# A helical minibinder against a bacterial mRNA interferase

The binder covered a surface of a bacterial mRNA interferase formed by helices, strands and the loops between them. Leucine, isoleucine and aromatic side chains lay there among polar and charged ones.

Target sequence: MRTSIKQGDIYTSDLGTMEGHEQRGFRPVLIMQNNILNIHLNTIIIAPLTSNLSTKDALTTYFLPKTSHQLQKDSVILLHQIRGIDKTRLRKKIARIGDKEFAHIRKQLSLIFWNI

Starting binder, 93 residues: SHLKKARKLAEKIEKLLDEGGVSKPLVVMAEHALTALFVAVLRPKPSQEDIDQVAAMRAVVAKIEPKSDKDKEVAKLIKELADEIIEVMKEKS

Here is the predicted structure of the unmutated complex.
Amino acid sequence: MRTSIKQGDIYTSDLGTMEGHEQRGFRPVLIMQNNILNIHLNTIIIAPLTSNLSTKDALTTYFLPKTSHQLQKDSVILLHQIRGIDKTRLRKKIARIGDKEFAHIRKQLSLIFWNI
Amino acid sequence: SHLKKARKLAEKIEKLLDEGGVSKPLVVMAEHALTALFVAVLRPKPSQEDIDQVAAMRAVVAKIEPKSDKDKEVAKLIKELADEIIEVMKEKS
Repeated sequence: MRTSIKQGDIYTSDLGTMEGHEQRGFRPVLIMQNNILNIHLNTIIIAPLTSNLSTKDALTTYFLPKTSHQLQKDSVILLHQIRGIDKTRLRKKIARIGDKEFAHIRKQLSLIFWNI
Repeated sequence: SHLKKARKLAEKIEKLLDEGGVSKPLVVMAEHALTALFVAVLRPKPSQEDIDQVAAMRAVVAKIEPKSDKDKEVAKLIKELADEIIEVMKEKS
């Protein structure tokens, strides 16, 4: 079966040398984009992950324990850094979150938007 | 303002989704449009890739066959929201 990019996948990625306060460098990212657009677009909406747990914040991050997600380290998703990237920056699929948990993440993103 | 209009459109779309009766392809596109609005608001300096992504989503929505009057209304609102999001992103770029 060929590998295709799916909503809820976690990929390693090369975010490059972005300037400003945005997460940069070689990072895992969560695929936020729906699967219809994953087929049709050259770009993908993603949210970066970090293993730096000091970044945890009740509003802007979502905690992913390693034991539940096939990750090497406990991680947080940085939802306030959601953005589009070129598909060519994605490297390797390393994990996948389930549909129920993805729905919780989408709800958290909505809370950020409507409460800021 | 474009942001004010975008927020009103987003609220209308959310109401229609909550009522049910929207086909799955349009539910999925509506969720994407709301996510794109979040990018437009949360990202301090949206990129041309962000803008192009919204324009391409709008084009995909235009090709989805609506299955009801509610689908037609949601598709129209998504396209209007996409246009407002693009303007918000351009203002911040």

All structures were computed, and each effect came from comparing predicted interfaces rather than from measurement. Each step mutated the best design so far, called the template. Residues belong to the binder unless marked as the target's.

## Helix 3 and the preceding loop

Step 1 changed P to K at position 44 and A to V at position 56. The model expected binding to fall, so the starting design remained the template. In the loop, P44 had grazed target E22, whereas K44 found no lasting partner. On helix 3, V56 lay against target L41, as alanine had. V60 gained target H40, but V39 lost target R83. Either a more flexible loop or extra bulk at 56 could have been responsible.

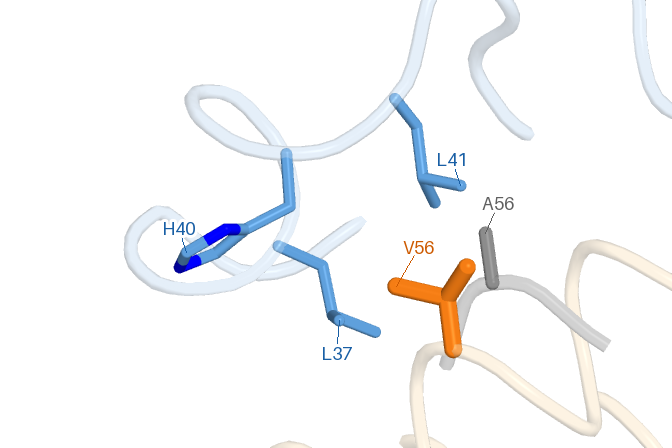
A to V at position 56 near target L37, H40 and L41, with the old side chain gray, the new one orange and target residues blue. The close-ups each come from a single predicted structure, whose polar contacts are dashed; the text goes by what most predictions agree on, which may be fewer bonds.

## Helix 2 and its flanks

Step 2, A to Q at position 10 with L to E at position 37, was dropped: it was predicted to bind far worse. A10, on helix 1, had made no steady contact, while binder L37, on helix 2, had rested against target F113. The variant could not be placed reliably, so its contacts were unknown. A charge beside that aromatic ring was a plausible cause, though the mutations were not separated.

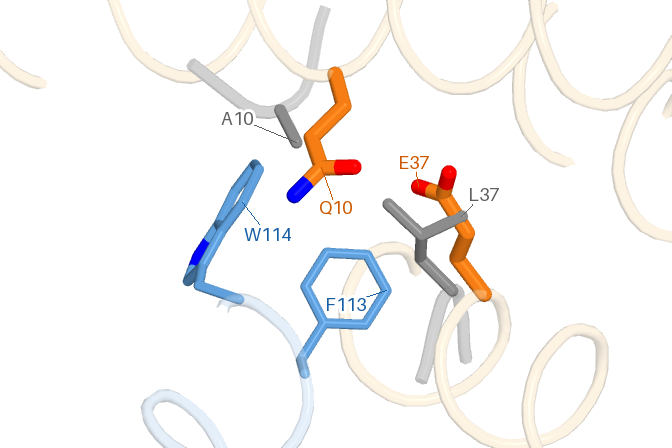
A to Q at position 10 and L to E at position 37, with target F113 and W114.

Carrying H to E at position 32 and R to K at position 43, the binder of step 3 was expected to attach far less firmly. H32 had nestled among target Q33, L37 and I45, and R43 had formed a salt bridge with target E22. No trustworthy arrangement emerged. Lysine preserved the loop's charge, which made glutamate in a partly hydrophobic site the likelier suspect.

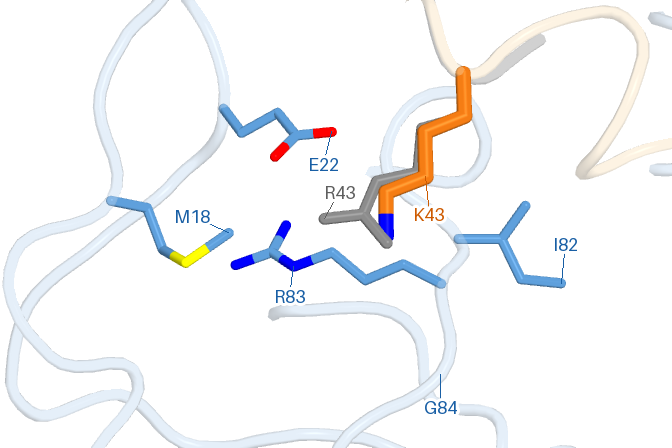
R to K at position 43, laid onto the template's pose near target E22, I82 and R83.

Step 4 changed only L to H at position 37, and the predicted hold on the target was far looser. The model could no longer settle on a bound position. This isolated the residue as important, probably because target F113 favored a nonpolar neighbor over a polar ring, a reading that also fitted the glutamate of step 2.

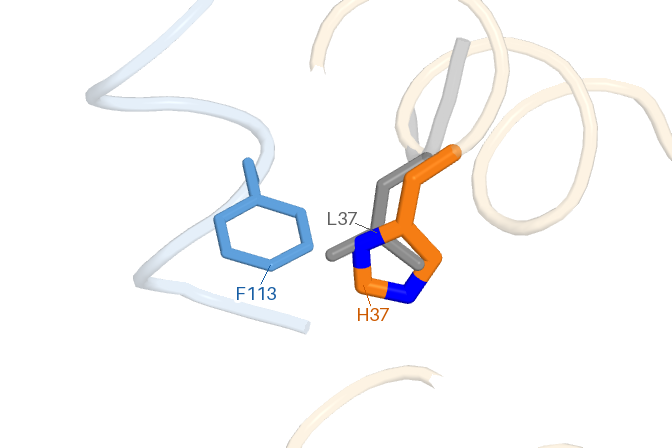
L to H at position 37 beside target F113.

For step 5, F to N at position 38 and L to V at position 42, the model expected binding to fall sharply. F38 had covered target L109, S110 and F113, and L42 had reached target I112 and I116. The new complex was too uncertain to interpret. Both replacements were smaller and one was polar, so they probably left this hydrophobic patch poorly covered.

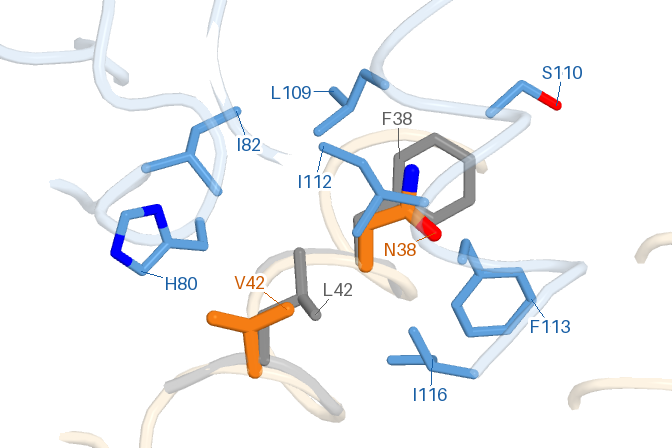
F to N at position 38 and L to V at position 42, laid onto the template's pose near target L109, I112, F113 and I116.

Step 6, M to K at position 29 with V to I at position 41, was discarded, with much weaker binding predicted. M29 had touched target I36 and L37, and V41 had touched target F113 and I116. The variant had no dependable placement. Lysine may have brought charge to a nonpolar spot, or isoleucine may have crowded a close fit.

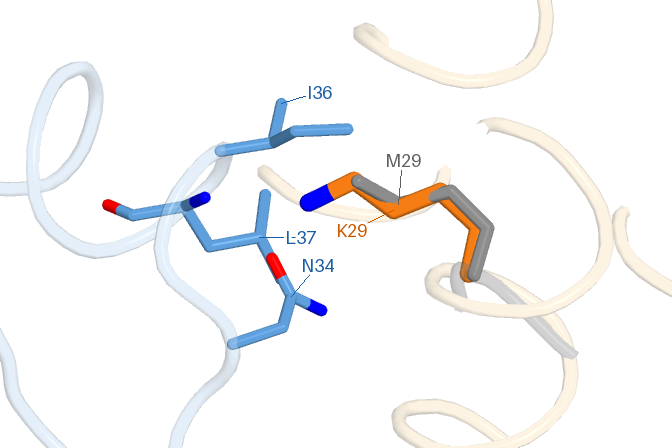
M to K at position 29, laid onto the template's pose near target N34, I36 and L37.

With L to A at position 42 and A to E at position 56, the binder of step 7 was predicted to attach much less firmly. The original residues had met target I112 and I116, and target L41, respectively, but the new contacts could not be determined. Shortening one hydrophobic side chain and putting a charge beside a leucine could each have been costly.

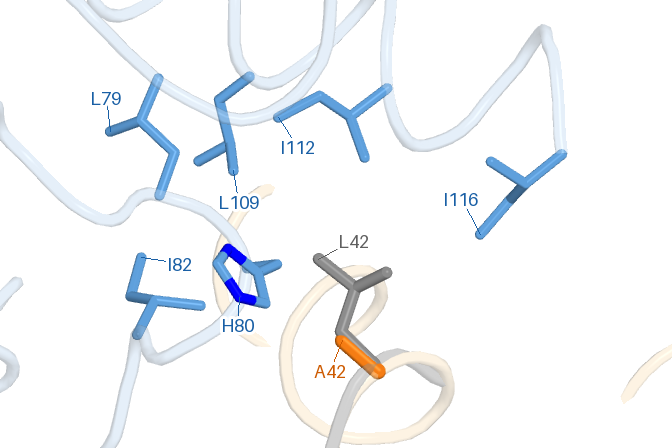
L to A at position 42, laid onto the template's pose near target I112 and I116.

Step 8 changed V to M at position 39 and M to A at position 57. The predicted hold was tighter, and this variant became the template. M39 kept valine's contacts with target I82 and R83 and also reached target I45, while A57 still touched target L37. R43 gained target I82 and Q53 gained target T43, although M29 lost target I36 and T35 lost target I45. The longer, flexible methionine may have filled the space over the target's strands better, but the gain belonged to the pair.

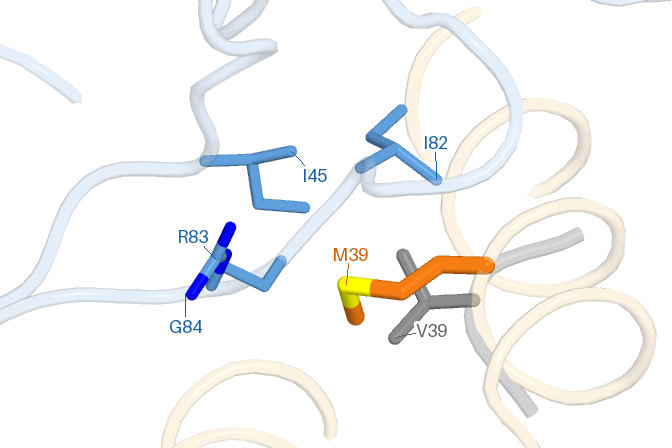
V to M at position 39 with target I45, I82 and R83.

For step 9, V to E at position 41, the model expected a steep fall in binding. Valine had sat against target F113 and I116, and with glutamate no convincing complex formed. Burying a carboxylate there would probably have stripped away its water without supplying a compensating charge.

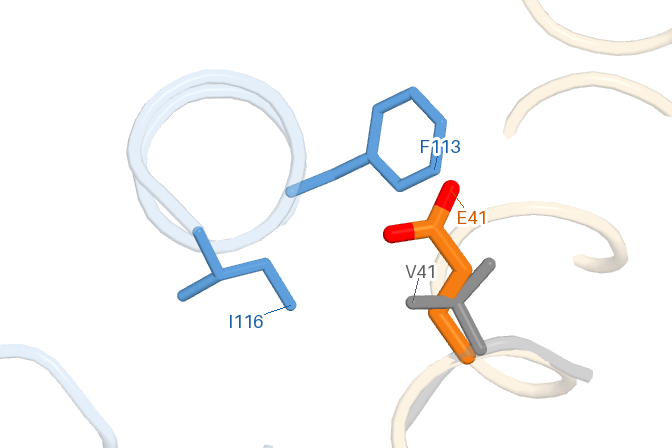
V to E at position 41, laid onto the template's pose beside target F113 and I116.

Step 10, V to L at position 41 with L to H at position 42, was dropped for far worse predicted binding. L41 kept target F113 but lost target I116, and H42 touched target I116 where leucine had touched target I112. F38 exchanged target S110 for target L79, H80 and I82, while R7 lost target F113. The patch seemed to have rearranged around a larger residue and a more polar one, and the new contacts did not compensate.

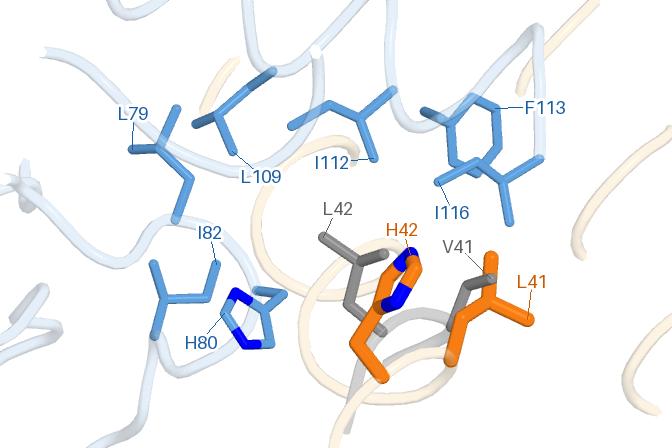
V to L at position 41 and L to H at position 42, with target I112, F113 and I116.

## Polar contacts and their neighbors along helices 2 and 3

Carrying R to Q at position 43 and Q to L at position 53, the binder of step 11 was expected to attach less firmly. Q43 no longer put a positive charge near target R83, but it lost target I82. L53 added target I44 to the existing contacts with target T43 and I45, yet could not make glutamine's hydrogen bond to target Q33. Together, the losses may have outweighed the gains.

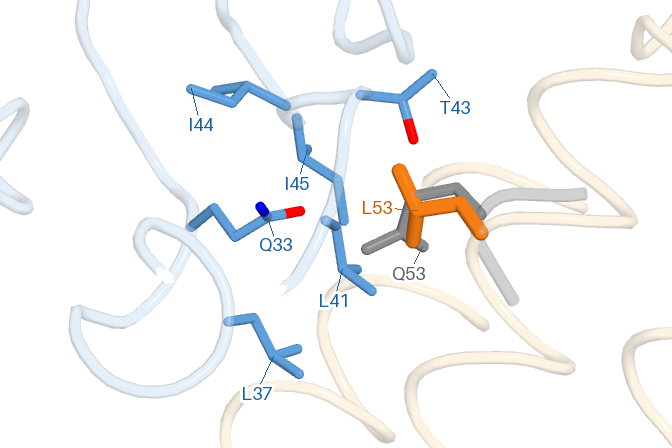
Q to L at position 53 with target Q33, T43, I44 and I45.

Step 12 changed E to S at position 31, and the modelled hold was far looser. E31 had lain against target R106, which the short, neutral serine scarcely reached. A10 and E11 also lost contact with target W114. Attraction between glutamate and arginine may have helped to seat this side of the binder.

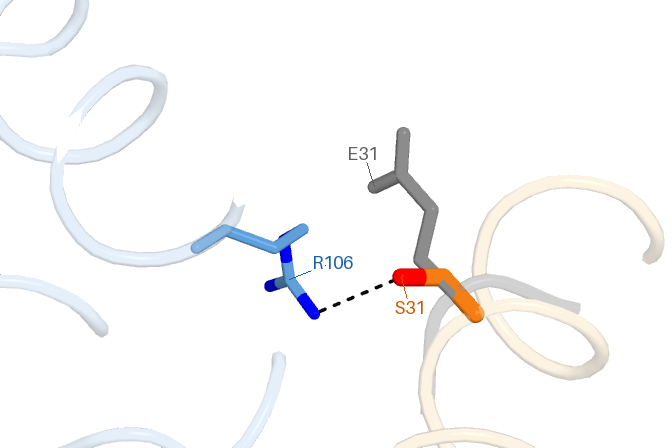
E to S at position 31 beside target R106.

For step 13, H to W at position 32 and M to V at position 39, the model expected binding to fall. W32 retained target L37 but lost target Q33 and I45. The restored valine also fell short of target I45, though T35 regained it. Tryptophan may have been too bulky for the histidine's site, but its effect could not be separated from the reversion.

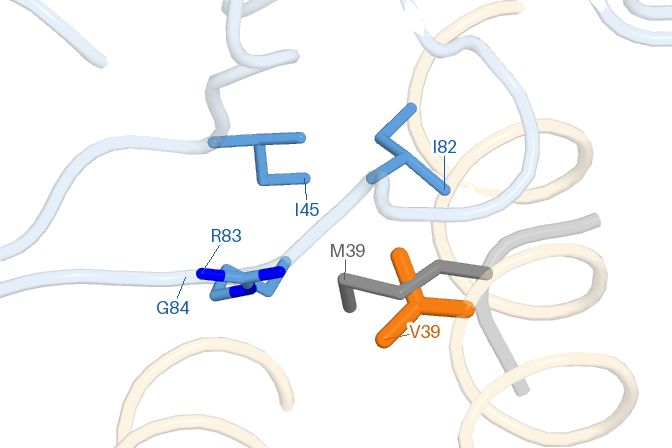
M to V at position 39 with target I45, I82 and R83.

Step 14, A to G at position 56, was a keeper: it was predicted to bind better and became the template. Alanine had leaned on target L41, which glycine only brushed, and E31 no longer packed against target R106. These contacts did not explain the gain. Removing the methyl group may have let helix 3 settle more comfortably, consistent with the poorer paired variants that had carried valine or glutamate here.

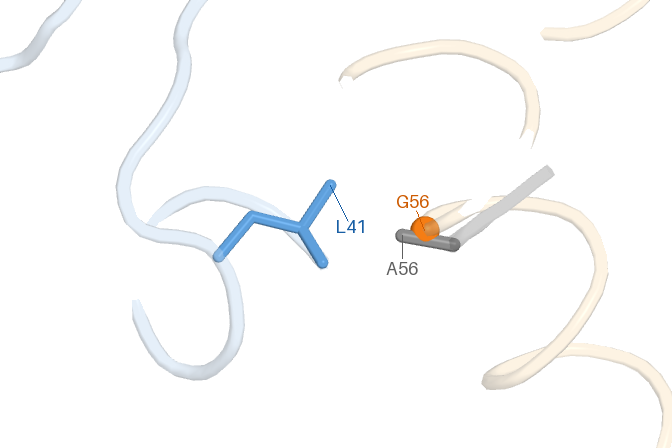
A to G at position 56 beside target L41.

With Q to I at position 53, the binder of step 15 was predicted to attach about as firmly, and the template stayed unchanged. Like leucine, isoleucine gave up the hydrogen bond to target Q33 and added target I44. M29 regained target I36, while E49 moved to target T43 from target D86 and R89. Extra packing apparently balanced the lost polar interactions.

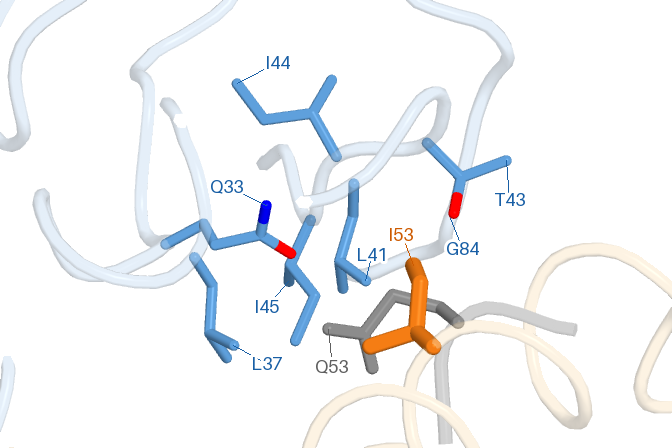
Q to I at position 53 with target Q33, T43, I44 and I45.

Step 16 changed R to Q at position 43 and Q to N at position 53. The predicted hold was tighter, and both mutations entered the template. Q43 gave up the salt bridge with target E22, but removed the like-charge pairing with target R83 and hydrogen-bonded to the backbone of target I82. N53 kept the bond to target Q33 and added one to target T43, and the backbone of V28 bonded to target N34. Since Q43 had also appeared in step 11, its value may have depended on its surroundings, or the shorter amide at 53 may have supplied the gain.

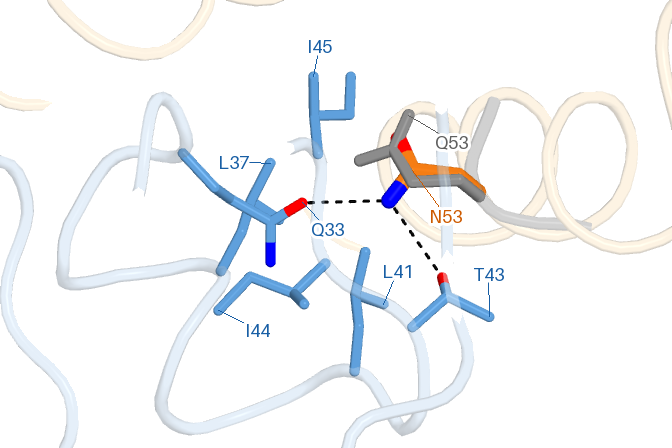
Q to N at position 53 with target Q33, T43 and I45.

For step 17, E to Y at position 31 and N to H at position 53, the model expected binding to fall a long way. Y31 lost the salt bridge with target R106 and hardly touched it. H53 preserved the hydrogen bonds to target Q33 and T43 and packed more broadly, although H32 lost target Q33 and V28 lost its bond to target N34. Step 12 pointed to the missing glutamate, but crowding by histidine remained possible.

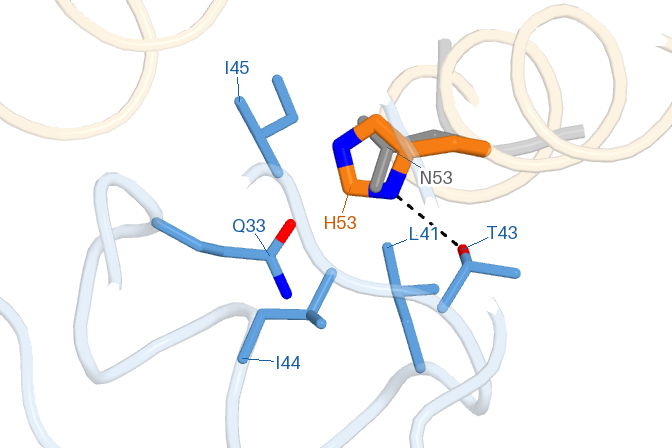
N to H at position 53 with target Q33, T43, I44 and I45.

## The whole interface

The best design came from step 16, with a confidently modelled interface and far better predicted binding than the start. It carried V to M at position 39, R to Q at 43, Q to N at 53, A to G at 56 and M to A at 57.

Final sequence: SHLKKARKLAEKIEKLLDEGGVSKPLVVMAEHALTALFMAVLQPKPSQEDIDNVAGARAVVAKIEPKSDKDKEVAKLIKELADEIIEVMKEKS

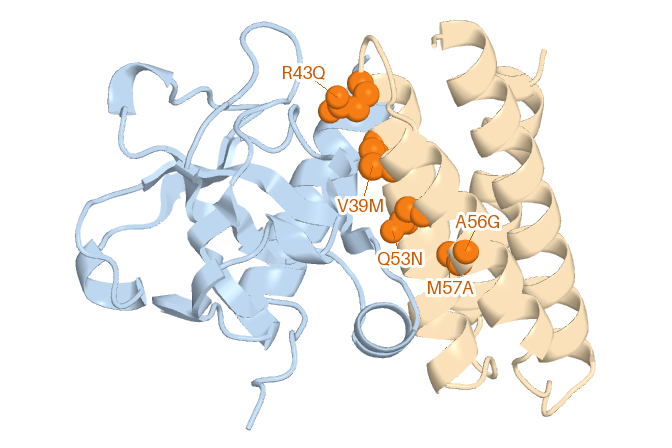
The final complex, with the target pale blue, the binder pale orange and side chains that differ from the start as orange spheres.

The predictions favored a hydrophobic face on helix 2, with binder L37, F38, V41 and L42 covering target L109, I112, F113 and I116. Histidine at 37 or glutamate at 41 was very costly even alone, while the case against smaller or polar residues at 38 and 42 rested on paired mutations. They also favored glutamate at 31 opposite target R106 and, less certainly, histidine at 32.

Toward the target's strands, the preferred combinations were a long, nonpolar methionine at 39 with alanine at 57, and neutral amides at 43 and 53 that bonded to the backbone of target I82 and to target Q33 and T43. Position 56 did best with no side chain. The clearest things to avoid were polarity against the target's F113 patch and loss of the acidic partner for its R106.